The target is the transcriptional regulatory protein pdtaR from Rhodoplanes serenus, or possibly one domain of it: MIRLAPDRLAYPARASARLLAPDHGGGAMGTGRPHRIQIVEDDYFIGMQIEDALAAAGYEIVGIAPDRREAIALAGRTTPDLVLMDIRLARGSDGVETAIELRRRYGLRCVFVTAHADAGTRARADPAQPLGWVTKPFTPATLVGIVKAALAADDGGEDVT

The starting design is a 63-residue minibinder: QKLSYEESYILRDTLSGRIAIVEAELREAQEKVARSGGSAGSAADRLTVLNAKRLLAKLRAQQ

Predicted complex (target, then binder):
């Protein structure tokens, strides 16, 4: 039944990263707690890949949302530090528009995860001020590296903020 | 149309459900690699196979 792509509301909240020993490194323990990541992705396999890679690096995953409505609701409930955003979402939702709204409503910034990021798409994304881009398919190391850099830039007001 | 909330919830909120999803993705990716003959155009599918195998091994270790 590989055609059954789950089309649902956000995942239930997961247990906090307290189940993972804080001596893992990674996950950036800036306040003594792991950074909290929201995933916006309607493909369950990709969502689990992101969740697995980031949880192994010590980040807390607050949930996975499949579309714009769920992504906005989940962010409001969970107040994540960063969002991983697929551009093509369920029900015709647009990840670029979703990222812009998340920034407007909550001040949240994102890393886009996408198969392609042509110049037009990147230009459309400018109002969201994304912190990075990950090309699908990706390795766990590439994903974790980009997320770590994005969180460092957002926390520290690196060169751009 | 959309899957029921309960069906979707059960599949991905259980270890066995996650394993089933990844197994299906692995099979699909392996079939794509086989159809392409393993040359041009299959690099993305080969990476998907590798990623699915890695994730599947981790999930099975949690059983």

The site centres on the target's Tyr44, Phe45 and Met48, a hydrophobic patch bordered by acidic Asp43, Glu51 and Asp52 and by a loop carrying Pro137 and Phe138. The binder covers it mainly with its second and third helices. All structures and outcomes here are computed predictions, unverified by measurement.

Each variant modifies the working design, the best so far. Mutated residues are always the binder's, and the residues they touch are the target's.

## Variant 1

Problem: Asp13, in a loop, grazes Arg14, while Leu55 in helix 3 lies against Phe45, Met48, Gln49 and Asp52. What consequence do Asp13→Tyr and Leu55→Lys have for binding?

Solution: Predicted binding becomes much weaker. No reliable pose emerges. A charge replacing leucine on the hydrophobic patch is the likely cause, although Tyr13 may contribute.

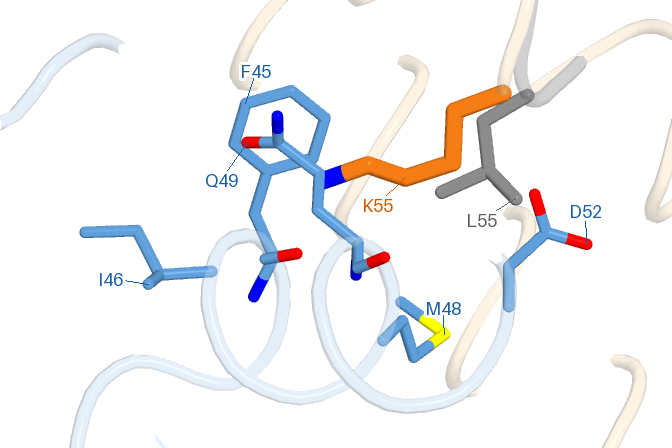
Leu55→Lys on the earlier pose, with the old side chain gray, the new one orange and target residues, including Phe45 and Met48, blue. The close-ups each come from a single predicted structure, whose polar contacts are dashed; only those that persist from model to model count as bonds in the text.

## Variant 2

Problem: Ser8 in helix 1 brushes Tyr44, and Ala24 in helix 2 has no lasting contact. Are Ser8→Phe and Ala24→Val harmful or helpful?

Solution: Neither, apparently, in the prediction, so the working design stands. The binder shifts and Phe8 rests on Tyr44, while Val24 stays clear. An added contact need not bring a gain.

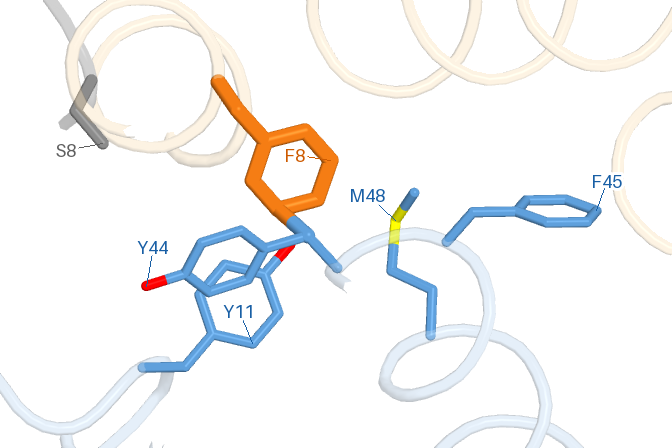
Ser8→Phe on the new pose, with target Tyr44, Phe45 and Met48.

## Variant 3

Problem: Neither Ser16 in helix 2 nor Gln62 in helix 3 holds a contact. How would you rate Ser16→Pro with Gln62→Arg?

Solution: Beneficial, most likely, for modelled binding, and both are kept. Neither engages the target, but the binder moves: its Tyr9 meets Pro66 and hydrogen-bonds to Glu70, while its Leu47 leaves Phe138. The effect is presumably indirect.

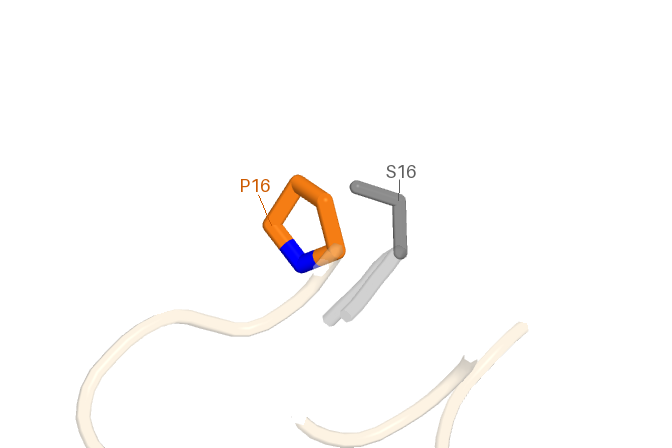
Ser16→Pro, with no target residue close enough to draw.

## Variant 4

Problem: Ala52 in helix 3 sits against Phe45. What does Ala52→Leu do to binding?

Solution: Binding is predicted to become far weaker. The binder cannot be placed with confidence, which suggests that the space against Phe45 fits a methyl group but not leucine.

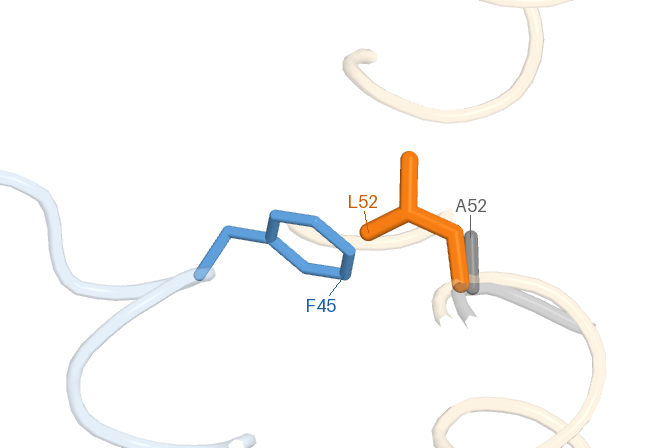
Ala52→Leu on the earlier pose, with target Phe45.

## Variant 5

Problem: In helix 3, Leu47 touches Pro137 and Lys58 forms a salt bridge with Asp52. Do Leu47→Phe and Lys58→Arg harm or help?

Solution: They apparently harm predicted binding. In a shifted pose, Arg58 keeps the bridge but Phe47 finds no steady partner, so the lost packing is the likelier cause.

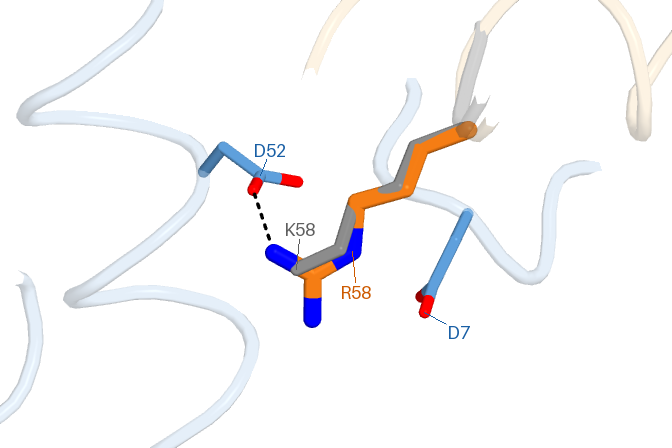
Lys58→Arg on the new pose, with target Asp7 and Asp52.

## Variant 6

Problem: Ile21 in helix 2 nestles against Tyr44, Phe45 and Met48, and Lys58 pairs with Asp52. How do Ile21→Lys and Lys58→Met rate?

Solution: Very harmful, most likely, to computed binding. No dependable pose remains. Burying a charge and removing a salt bridge could each be costly, and this pair cannot separate them.

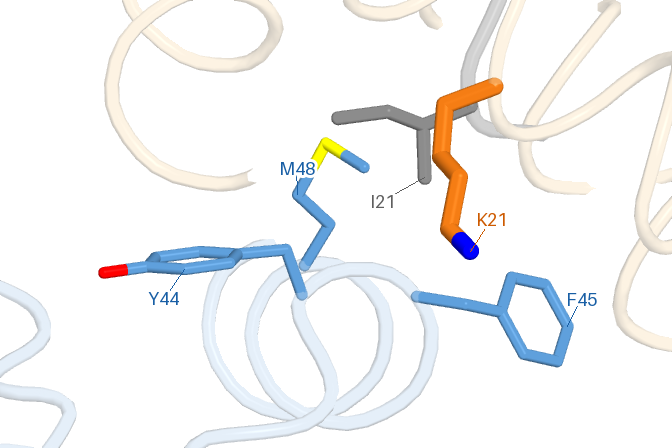
Ile21→Lys on the earlier pose, with target Tyr44, Phe45 and Met48.

## Variant 7

Problem: Tyr9 in helix 1 contacts Pro66 and Glu70, while Glu25 in helix 2 lies on Phe45, near the like-charged Asp43. What follows from Tyr9→Gln and Glu25→Asp?

Solution: Modelled binding becomes much weaker. The binder shifts, and Gln9 merely grazes Tyr44. Asp25 still touches Phe45 and neighbours Asp43. The pair plausibly sacrifices aromatic packing without relieving the repulsion.

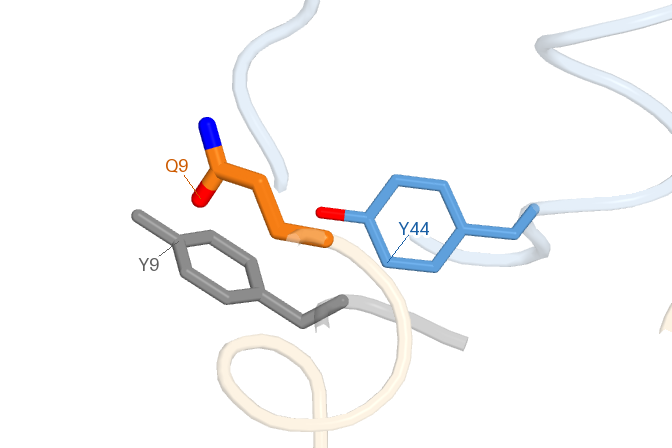
Tyr9→Gln on the new pose, with target Tyr44.

## Variant 8

Problem: The binder's Ala44, in helix 3, touches Pro137, and Leu55 covers Phe45, Met48, Gln49 and Asp52. Are Ala44→Ile and Leu55→His harmful or helpful?

Solution: Severely harmful, the prediction suggests. There is no trustworthy pose to inspect. Polar histidine may suit the patch poorly, or isoleucine may crowd Pro137.

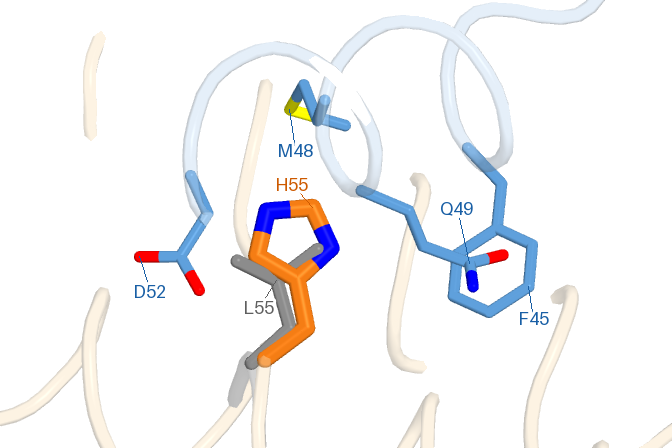
Leu55→His on the earlier pose, with target Phe45, Met48, Gln49 and Asp52.

## Variant 9

Problem: Arg12 in helix 1 leans on Tyr44 and hydrogen-bonds to it, and Leu47 touches Pro137. How would you rate Arg12→Trp with Leu47→Phe?

Solution: Harmful, most likely, to predicted binding. Trp12 reaches Tyr44, Met48 and Ile64, and Phe47 spans Pro137 to Thr139. However, the pose shifts, the hydrogen bond goes, and the binder's Tyr9 leaves Pro66 and Glu70. These losses may outweigh the new packing.

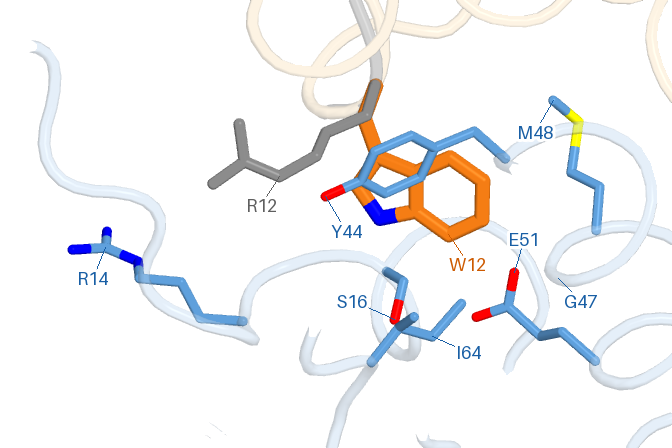
Arg12→Trp on the new pose, with target Tyr44, Met48 and Ile64.

## Variant 10

Problem: Lys2, in a loop, has no stable partner, and the binder's Ala44 meets Pro137. What consequence do Lys2→Arg and Ala44→Tyr have?

Solution: Binding is expected to weaken. Arg2 gains a salt bridge with Asp43 and the new tyrosine still meets Pro137, but the binder's Tyr9 loses its partners. Bulk at position 44 may be what displaces the binder.

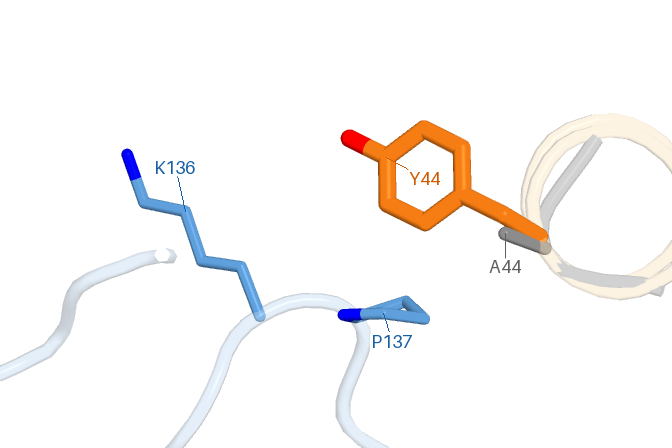
Ala44→Tyr, with target Lys136 and Pro137.

## Variant 11

Problem: In helix 3, Arg54 skims Pro140 and Arg62 holds no contact. Do Arg54→Gln and the reversal Arg62→Gln harm or help?

Solution: Neither, apparently, for computed binding, and neither is adopted. Both glutamines stay off the target. As the pose shifts, the binder's Tyr9 loses its partners, but its Ser8, Arg12 and Leu47 gain Tyr44, Met48 and Phe138 respectively, perhaps compensating.

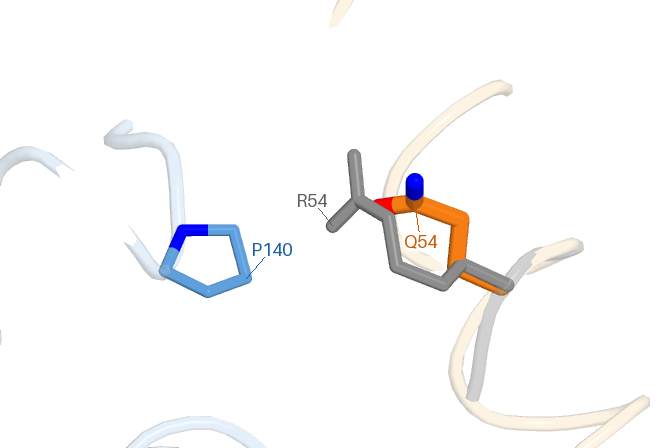
Arg54→Gln on the new pose, with target Pro140.

## Variant 12

Problem: The binder's Arg18, in helix 2, lies on Met48 and pairs with Glu51, while Leu55 spans Phe45, Met48, Gln49 and Asp52. How do Arg18→Glu and Leu55→Val rate?

Solution: Most likely harmful, as modelled. In an altered pose, Glu18 pairs with the target's own Arg18, hydrogen-bonds to Tyr44 and keeps Met48. Val55 reaches only Gln49, so it is probably too short, though the charge reversal may also matter.

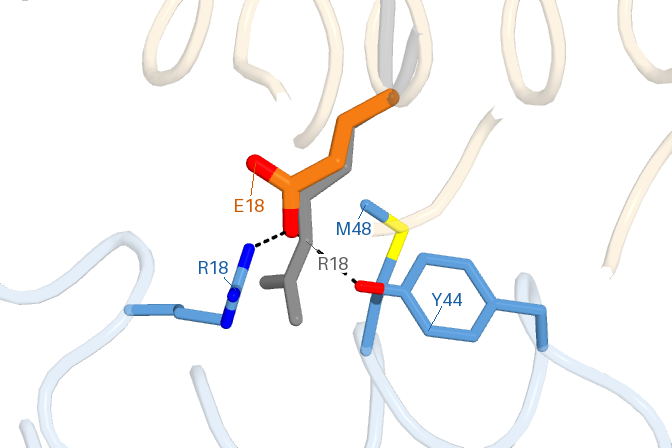
Arg18→Glu on the new pose, with target Arg18, Tyr44 and Met48.

## Variant 13

Problem: Ile10 in helix 1 has no regular partner, and the binder's Arg18 contacts Met48 and Glu51. What do Ile10→Pro and Arg18→Lys do to binding?

Solution: Predicted binding becomes stronger, and both join the working design. Pro10 stays clear, while Lys18 keeps Met48 without the salt bridge. The binder's Tyr9 also loses its hydrogen bond to Glu70. The contacts do not explain this gain.

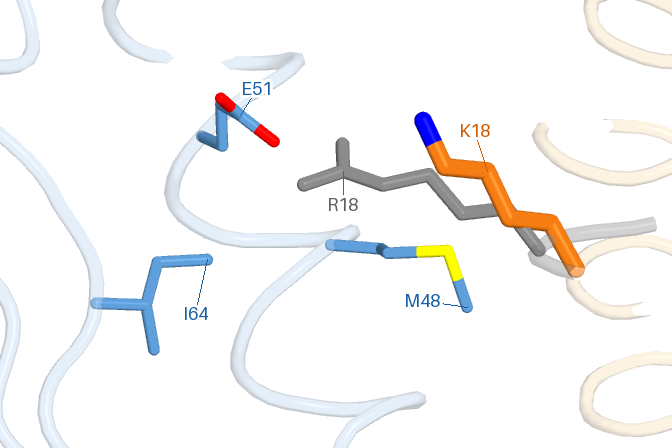
Arg18→Lys, with target Met48, Glu51 and Ile64.

## Variant 14

Problem: Ala20 in helix 2 makes no persistent contact. Is Ala20→Ile harmful or helpful?

Solution: Helpful, apparently, by prediction, and it is kept. Ile20 also stays off the target, and the binder's Glu6 loses a salt bridge to Arg91. Better packing within the binder is conceivable, but the interface offers no explanation.

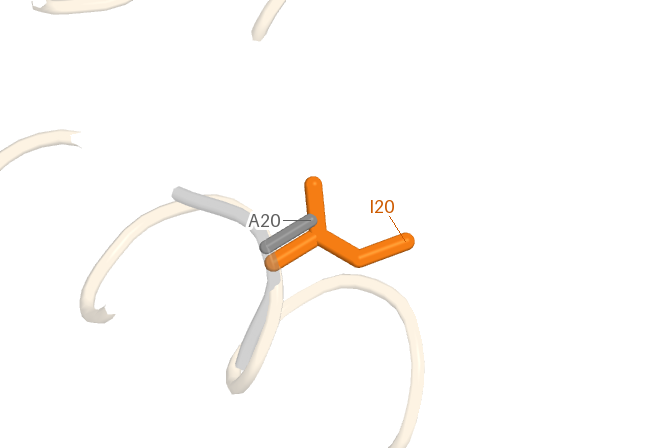
Ala20→Ile, with no target residue near enough to show.

## Variant 15

Problem: Lys18 rests on Met48. How would you rate Lys18→Trp?

Solution: Very harmful, most likely, to modelled binding. No convincing pose is found. A broad, rigid ring probably cannot fit where flexible lysine and arginine do.

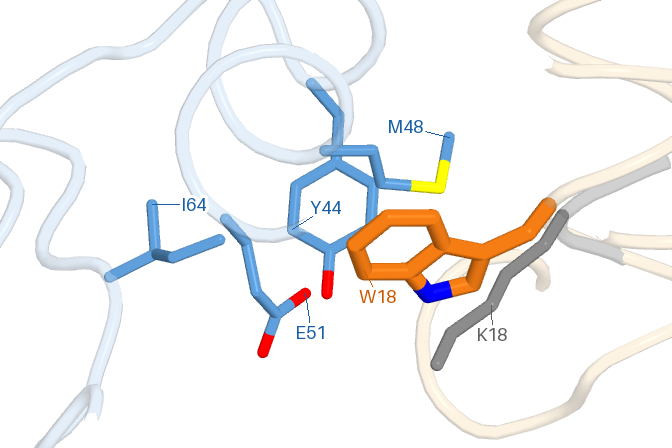
Lys18→Trp on the earlier pose, with target Tyr44, Met48 and Glu51.

## Variant 16

Problem: Tyr9 now only brushes Pro66 and Glu70, and Glu25 remains on Phe45 near Asp43. What consequence do Tyr9→Trp and Glu25→Ala have?

Solution: Computed binding becomes stronger, and both are kept. Trp9 spreads over Asp42, Tyr44, Ala65 and Pro66, while Ala25 retains Phe45 without the like charge. Broader packing, relieved repulsion or both could be responsible.

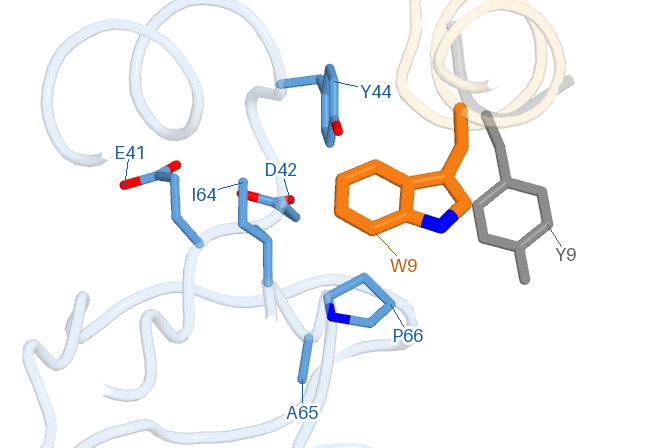
Tyr9→Trp on the new pose, with target Asp42, Tyr44, Ala65 and Pro66.

## What the target wants

The best design is variant 16, predicted to bind far better than the start, in a confident pose. It carries Tyr9→Trp, Ile10→Pro, Ser16→Pro, Arg18→Lys, Ala20→Ile, Glu25→Ala and Gln62→Arg: QKLSYEESWPLRDTLPGKIIIVEAALREAQEKVARSGGSAGSAADRLTVLNAKRLLAKLRARQ

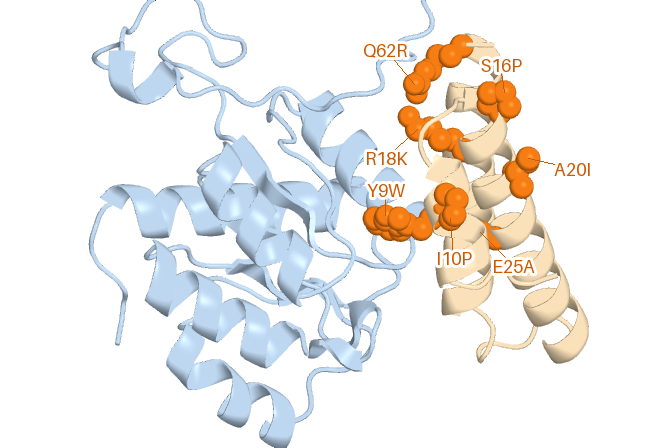
The final complex, with the target pale blue, the binder pale orange and side chains that differ from the start as orange spheres.

The predictions favor closely fitted hydrophobic side chains over the target's Tyr44, Phe45 and Met48: the binder's Ile21, Val22 and Leu55, with small alanines at 25 and 52. They favor a large aromatic at binder position 9 and flexible, positive side chains at 12 and 18. At the rim, the binder's Ala44 and Leu47 meet the Pro137 loop, Asn51 hydrogen-bonds to the Phe138 backbone, Lys58 pairs with Asp52, and Tyr5 reaches Pro66 and Arg91.

The clearest things to avoid are extra bulk at binder position 52 and tryptophan at 18, each tested alone. Paired mutations also argue against charge at 21, polar or shorter residues at 55, an acid at 25, and larger residues at 44 and 47. Positions off the interface deserve attention too, as Ile20 shows.